Substitutions in a nanobody against the repressor YtrA

The starting design was a 113-residue nanobody that could not be placed with confidence on its target, the HTH-type transcriptional repressor YtrA from Pirellulaceae. All structures and outcomes here were computed, and none was tested by experiment.

Target sequence: MKIDPKSHTPIFQQIAEQLRSRIRNQAYLPGEMLPSLRSFAVEIGVNPNTIQRAYEMLEREGIVESRRGVGIFVTRDEARLSDRLEQQTLNKLKKIIEKALRSGVSPDRVRALFESSLRNYLSELDA

Starting nanobody: QVQLQESGGGLVQPGGSLRLSCAASGTKVRENNMGWYRQAPGKERELVASINVPKITNYAESVEGRFTISRDNVKNTLYLQMNSLKPEDTAMYYCRDNNKRSWGQGTQVTVSS

Predicted starting complex, target first:
């Protein structure tokens, strides 16, 4: 895990984002227990309270759940988890779509631009 | 209908190498987040390695530096190159398409001293 203390982003938010990414990429499976506050704090060299803030953020988002006396677990419902993890990307897409429509780009043109951009990205990835 | 078929498992001595293959049909490995998972007897299943569409990889700490995930888009096949094998690597290994939530049947890897 990579933490940049000089970043504009608070350290607990950096931790939360990287955990979100690991859960999205299935490094932690639905229902799996996350590292304890103490062990994780030692691993990455931060205060346990910073880990706790990151875990609380993920819990408010519905990505993890606390079991008192046991630990913090990835949400068990895989379909619901997938939906929650996609919400940040969906919000960014909504903002981009709104900006394009406000600028006078038609809905059909927005669809075409998205399709061509995705096609170009995949083509460049294989080149 | 997604089908994932693993192969390449077997019995190997400590320090040896194996290459696992996962042939996919009904899905494209280059368009999905793909992973190798393993489960030893009496233990929970764990991630070994994953690769996503932009080729960003993740590895379990216990295998980093020894295992390499890759894919062949033409053959539509996911690979796991396993070097410097240890008895702790003994497990059933599964291929998974994480977007389709589809599992292979698994291939056994046994590292015996």
């Amino acid at each position: 895990m990579k933490i940049d203390p000089k970043s504009h982003t608070p350290i607990f938010q950096q931790i939360a984002e990287q955990l979100r990414s690991r859960i999205r990429n299935q490094a932690y499976l639905p229902g799996e227990m996350l590292p304890s506050l103490r062990s994780f704090a030692v691993e990455i060299g931060v205060n346990p309270n910073t880990i706790q803030r990151a875990y609380e953020m993920l819990e408010r988002e519905g990505i993890v759940e606390s079991r008192r006396g046991v630990g913090i677990f990835v949400t068990r419902d895989e379909a619901r988890l997938s939906d929650r993890l996609e919400q940040q990307t969906l919000n960014k897409l909504k903002k981009i779509i709104e900006k394009a429509l406000r600028s006078g780009v038609s809905p059909d043109r927005v669809r075409a631009l998205f399709e061509s951009s995705l096609r170009n990205y995949l083509s460049e990835l294989d080149a | 209908q997604v089908q994932l078929q693993e192969s390449g498992g077997g019995l190997v001595q400590p320090g040896g190498s194996l290459r696992l293959s996962c042939a996919a049909s009904g899905t494209k490995v280059r368009e999905n987040n793909m992973g190798w998972y393993r489960q030893a007897p009496g233990k929970e299943r764990e991630l070994v390695a994953s690769i996503n569409v932009p080729k960003i990889t993740n590895y379990a700490e216990s295998v980093e530096g020894r295992f390499t995930i890759s894919r062949d888009n033409v053959k539509n096949t996911l690979y796991l190159q396993m070097n410097s094998l240890k008895p702790e690597d003994t497990a059933m290994y599964y291929c998974r398409d994480n977007n389709k939530r589809s599992w292979g049947q698994g291939t056994q890897v046994t590292v015996s001293s």

Numbering ran sequentially along each chain, not by an antibody scheme. Every substitution was made in the nanobody, and each step was built on and compared with the template, meaning the best design up to that point.

Step 1 was P54A+K55G+R101G, which replaced a CDR2 proline and removed basic side chains from CDR2 and CDR3. Without a reliable pose, the old residues had no identifiable partners. Scored against the target, the variant showed a loss in predicted affinity and was dropped. Its own pose was also uncertain. Lost charge or more flexible loops might have contributed.

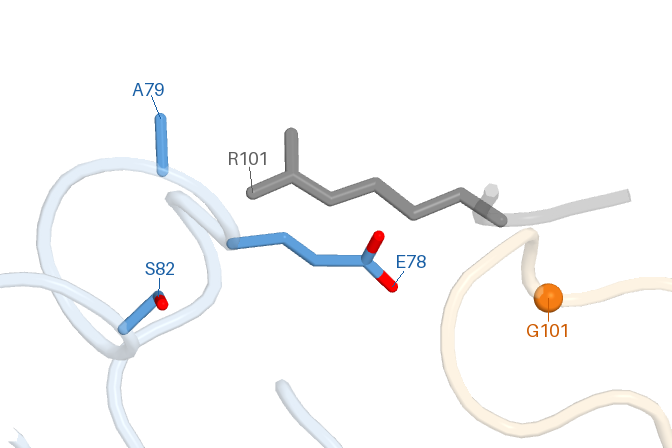
R101G with target E78, A79 and S82, showing the old side chain in gray, the new one in orange and the target residues in blue. In every panel, a dashed line is a polar contact in that particular model; the description keeps to bonds found in a majority of the models.

Step 2, R96H+R101T, exchanged two CDR3 arginines of unknown contacts for shorter polar residues. The variant's engagement with the target likely faded, and the starting design remained the template. No dependable interface emerged. The loop may have needed the reach or charge of at least one of the arginines.

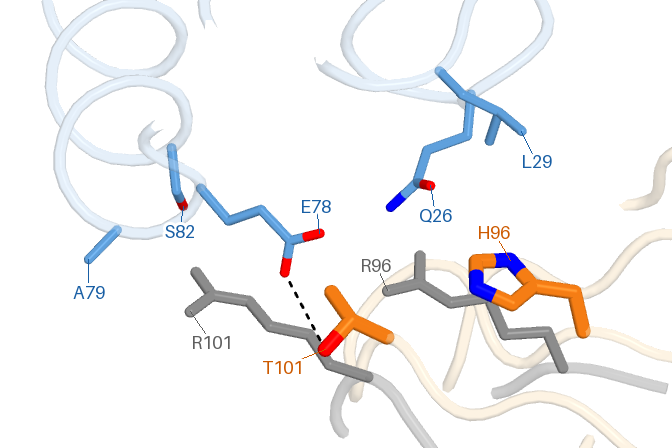
R96H+R101T with target Q26, L29, E78, A79 and S82.

Step 3, N32Q+I56T+R101G, lengthened a CDR1 amide, made a CDR2 position more polar and removed a CDR3 side chain. What the old residues touched was unresolved. With these substitutions, the modelled complex was weaker, and they were not kept. The nanobody remained unplaced, so contacts offered no explanation.

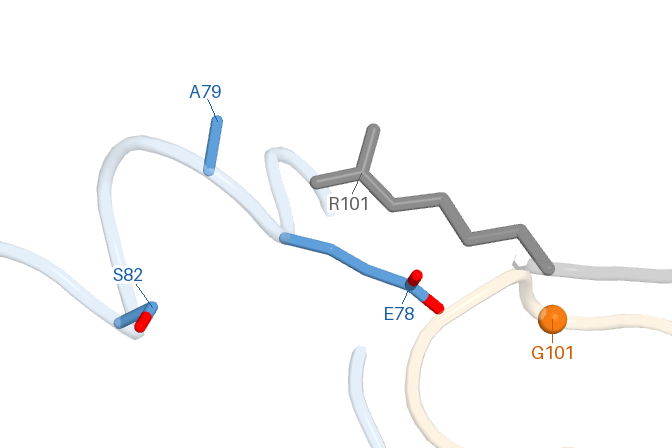
R101G alongside target E78, A79 and S82.

Step 4, R30I+N52R, took an arginine out of CDR1 and added one to CDR2, both at sites without established partners. Evaluation against the target gave a computed loss in affinity, and the template stood. The new contacts were unreliable. Since net charge was preserved, the location of the charge or the shape of the side chains probably mattered.

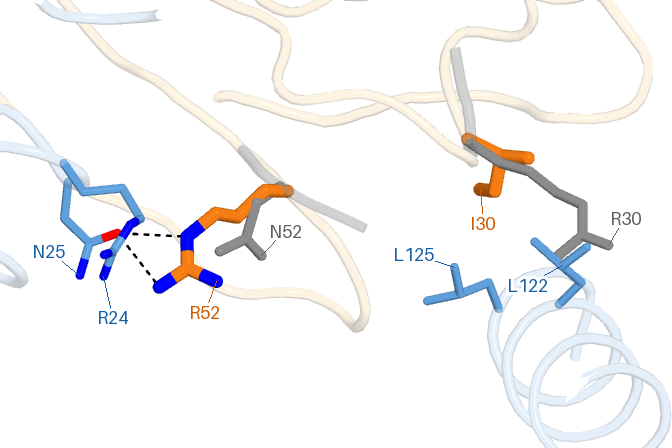
R30I+N52R with target R24, N25, L122 and L125, the old binder overlaid on the new pose.

Step 5, R96P+N98L, put nonpolar residues at two polar CDR3 positions whose contacts were undefined. Engagement was predicted to fade, and the pair was discarded. The variant found no clear seat on the target. Proline may have strained the loop, and both substitutions gave up side-chain hydrogen bonding.

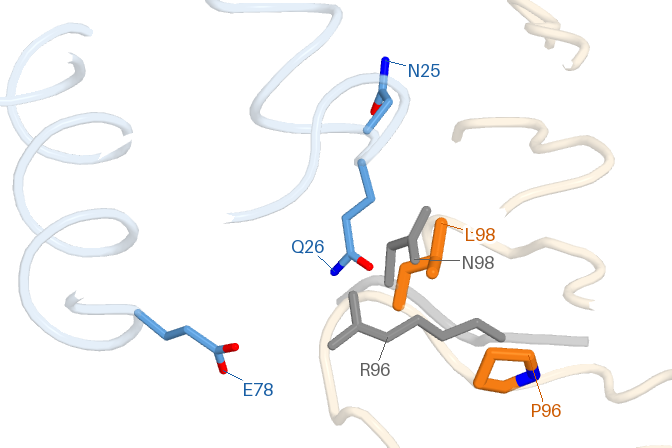
R96P+N98L with target N25, Q26 and E78.

Step 6 was R96W alone, trading the flexible, charged CDR3 arginine, its partners unknown, for a bulky aromatic. When it was introduced, the predicted complex was weaker, so arginine stayed. The tryptophan could not be located reliably against the target, but the loss belonged to this position, suggesting that arginine's charge or slender shape was useful there.

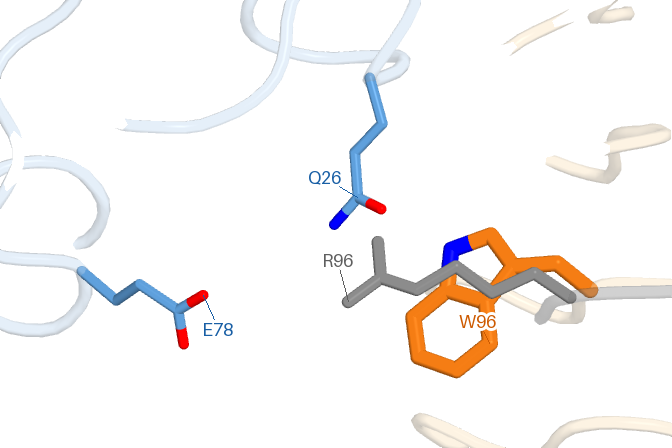
R96W with target Q26 and E78.

Step 7, R30P+N58Y+R101F, placed a proline in CDR1 and aromatic rings in CDR2 and CDR3. None of the old residues had assignable contacts. Scored against the target, the variant showed essentially no change in predicted affinity and was not adopted. Its pose remained doubtful. Either each substitution mattered little, or a benefit at one site offset a cost at another.

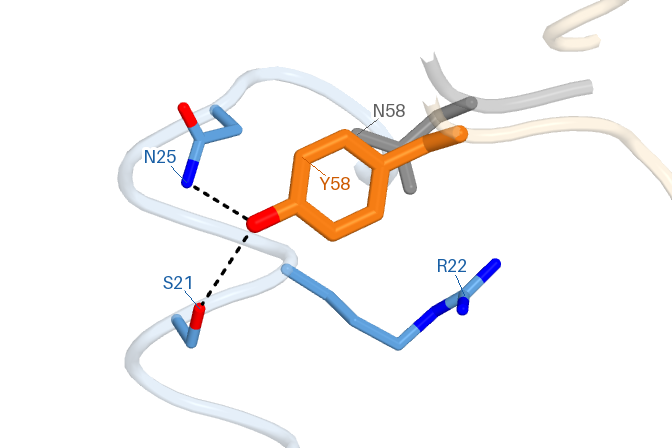
N58Y with target S21, R22 and N25.

Step 8, S50T+V53L+P54G, slightly enlarged two CDR2 side chains and freed the backbone at the proline. The template gave no firm picture of what this loop touched. The variant's hold on the target likely loosened, and it was set aside. No trustworthy contacts appeared, leaving crowding and added flexibility as possible causes.

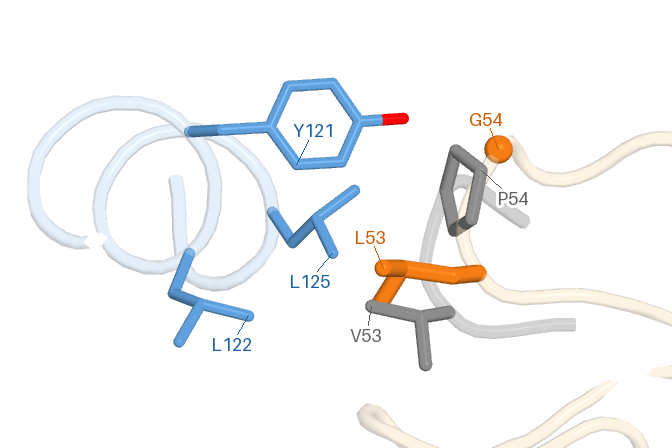
V53L+P54G with target Y121, L122 and L125.

Step 9, P54G+N58V+N98R, combined the same glycine with a branched hydrophobic residue in CDR2 and a long basic one in CDR3. The earlier contacts at these sites were unknown. With the three introduced, the computed complex was weaker, and the template was unchanged. The variant's placement was too uncertain to explain the loss.

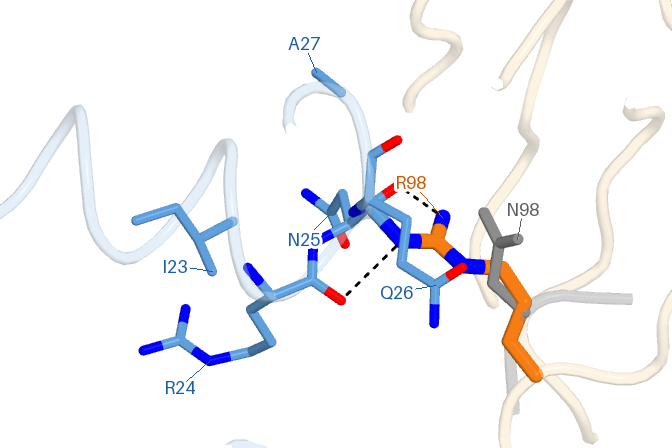
N98R with target I23, R24, N25, Q26 and A27.

Step 10, R96Y+N98L, returned to the CDR3 pair of step 5, still without known partners, now with tyrosine at 96. Assessed against the target, the variant lost predicted affinity and was dropped. It had no settled pose. Because replacing R96 alone had been unfavorable in step 6, the loss could not be pinned on the leucine.

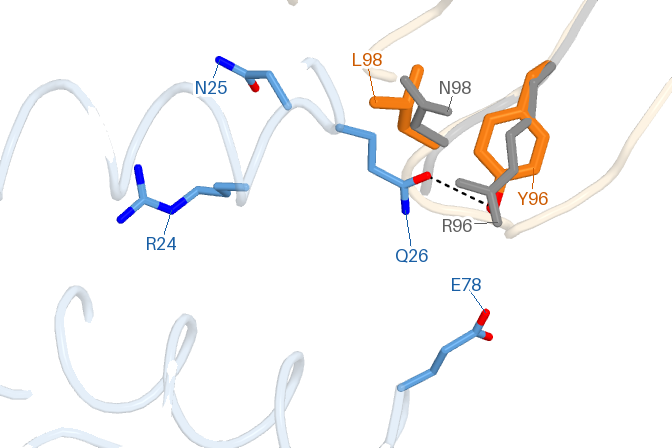
R96Y+N98L with target R24, N25, Q26 and E78.

Step 11, R30N+V53Y+P54F, shortened a CDR1 side chain and set adjacent aromatics in CDR2, replacing residues whose contacts were undetermined. Engagement with the target likely diminished, and nothing was carried forward. No credible interface formed, so added aromatic surface at these sites did not appear sufficient to anchor the nanobody.

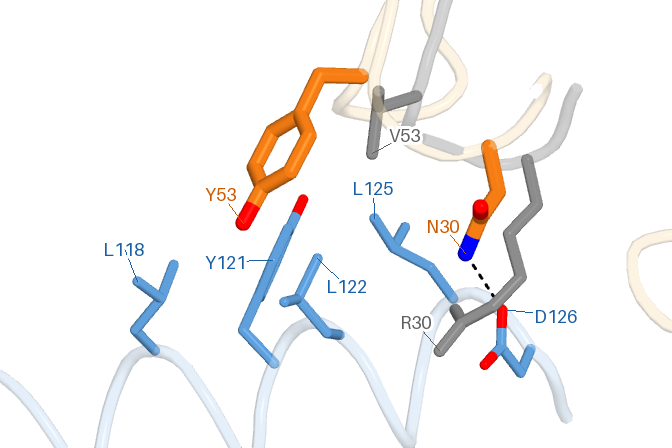
R30N+V53Y with target L118, Y121, L122, L125 and D126.

Step 12, R96F+R101Q, replaced the two CDR3 arginines, their partners unresolved, with an aromatic ring and a neutral amide. Once these were introduced, the modelled complex was weaker, and both arginines were retained. The new contacts were equally unclear, though the result fitted the earlier losses in variants lacking R96.

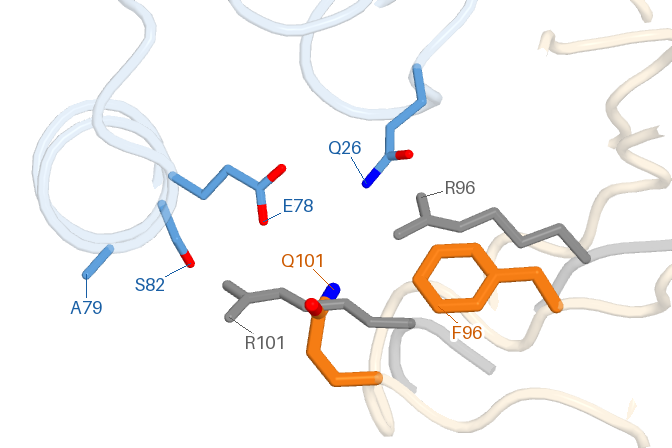
R96F+R101Q with target Q26, E78, A79 and S82.

Step 13, R30K+N33R+S50Y, swapped one basic residue for another in CDR1, added a further one, and enlarged a CDR2 serine. No contacts could be assigned to the originals. Scoring against the target indicated a loss in expected affinity, and the starting design stayed in place. The pose was again unreliable and suggested no cause.

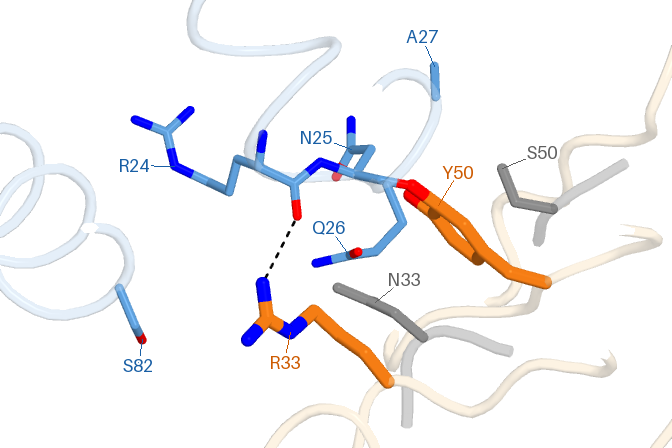
N33R+S50Y with target R24, N25, Q26, A27 and S82.

Step 14 was N98Q alone, extending a CDR3 amide of unknown contacts by one methylene. The variant's engagement with the target likely intensified, by a large margin, and it became the template. The nanobody now had a defined pose. Its Q98 hydrogen-bonded to the backbone of target N25, lay against target Q26, and used its own backbone to hydrogen-bond to Q26. The extra length probably let the amide reach main-chain atoms exposed where a target helix gave way to a loop. Leucine and arginine had brought no such gain at 98, although both had been tried only alongside other substitutions.

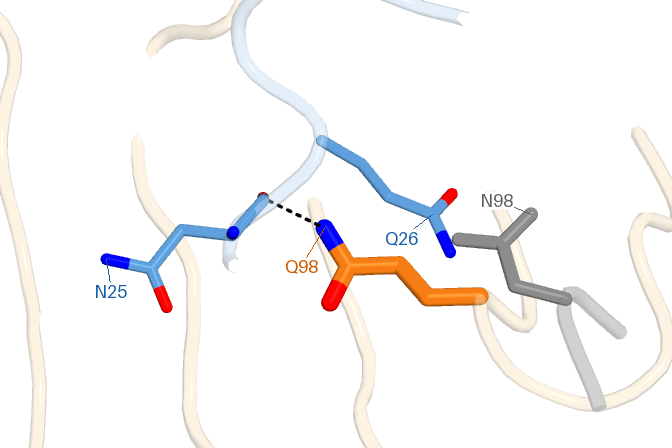
N98Q with target N25 and Q26.

Step 15 added P54A+R101K to the template carrying Q98. In CDR2, P54 had only grazed target Y121 and L125, while R101 in CDR3 had rested against target E78 and formed a salt bridge with it. When the pair was introduced, the predicted complex was tighter, and both were carried forward. A54 made the same glancing contact, and K101 kept the packing and the salt bridge, so the contacts did not explain the gain. A subtle change in loop geometry was possible, but neither substitution could be credited separately. P54A had also been part of the unfavorable step 1, with different companions and on a different template.

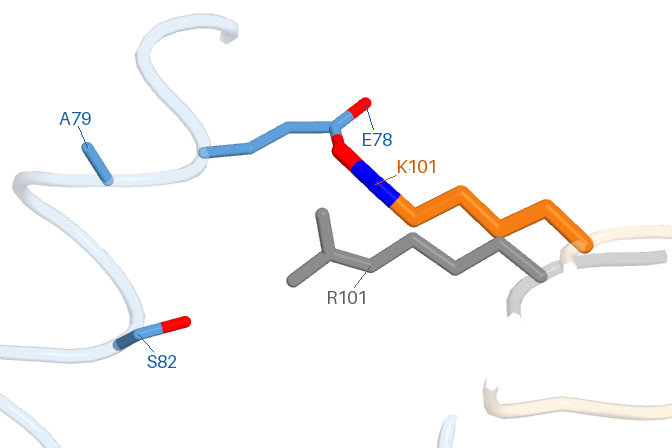
R101K with target E78, A79 and S82.

Step 16, V29F+K55Y+N58F, introduced three aromatics. V29 in CDR1 had made no persistent contact. In CDR2, K55 had packed against target L125, hydrogen-bonded to its backbone and formed a salt bridge with target D126, while N58 had just brushed target N25. Scored against the target, the variant showed a gain in predicted affinity and became the template.

F29 likewise had no lasting contact. Y55 still lay against target L125 and hydrogen-bonded to D126, giving up the salt bridge and the backbone bond. F58 spread across target S21, R22 and N25, and the unchanged binder R30 gained packing against target L122. A ring covering the helix surface was a plausible source of the gain, but it was not isolated, and the similar N58Y had been part of a neutral combination in step 7.

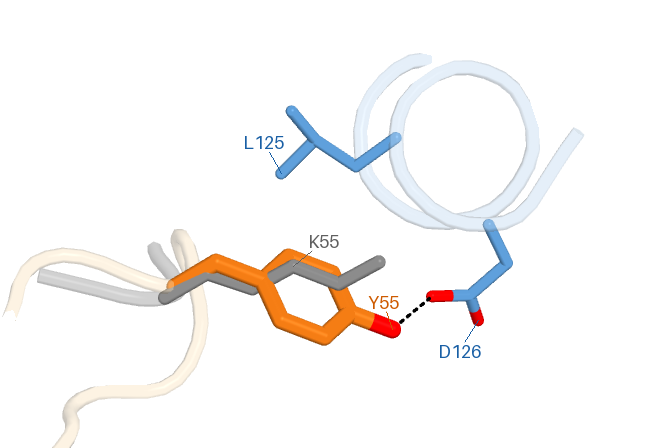
K55Y with target L125 and D126.

The best design overall was V29F+P54A+K55Y+N58F+N98Q+R101K. It was predicted to bind far better than the starting design, with a confidently modelled interface.

Final nanobody: QVQLQESGGGLVQPGGSLRLSCAASGTKFRENNMGWYRQAPGKERELVASINVAYITFYAESVEGRFTISRDNVKNTLYLQMNSLKPEDTAMYYCRDQNKKSWGQGTQVTVSS

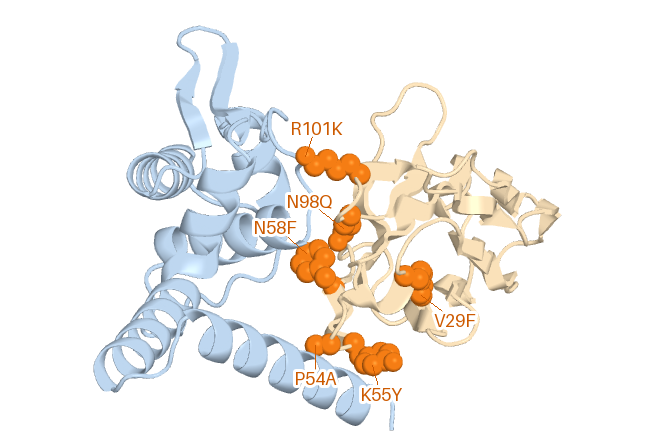
The whole final complex, with the target in pale blue, the binder in pale orange and the side chains that differ from the start as orange spheres.

Taken together, the predictions favored polar recognition of target N25 and Q26. The clearest preference was for glutamine at binder position 98, a neutral amide apparently long enough to reach the target backbone. Arginine was favored at 96, where it hydrogen-bonded to target Q26 and leaned on target L29. The framework supported this patch, with Y37 bonding to the backbone of target Q26 and L47 covering target N25 and A27.

Around that center, the favored design had aromatics in CDR2, F58 on the target helix at S21 to N25 and Y55 at target L125 and D126. It also had complementary charges: binder K101 with target E78, binder R30 with target D126, and binder E64 with target K2. Binder R30 and E61 added hydrogen bonds to the target backbone, at L122 and at M1 and K2 respectively. These preferences rested on modelled contacts and grouped substitutions, so they were less certain than those at 96 and 98.

The predictions argued most consistently against replacing binder R96, since every variant with an aromatic, histidine or proline there fared worse. They also disfavored combinations that put glycine at 54, 55 or 101, larger residues at 50 or 53, or leucine or arginine at 98, although all of these were tried only on the uncertainly placed starting design.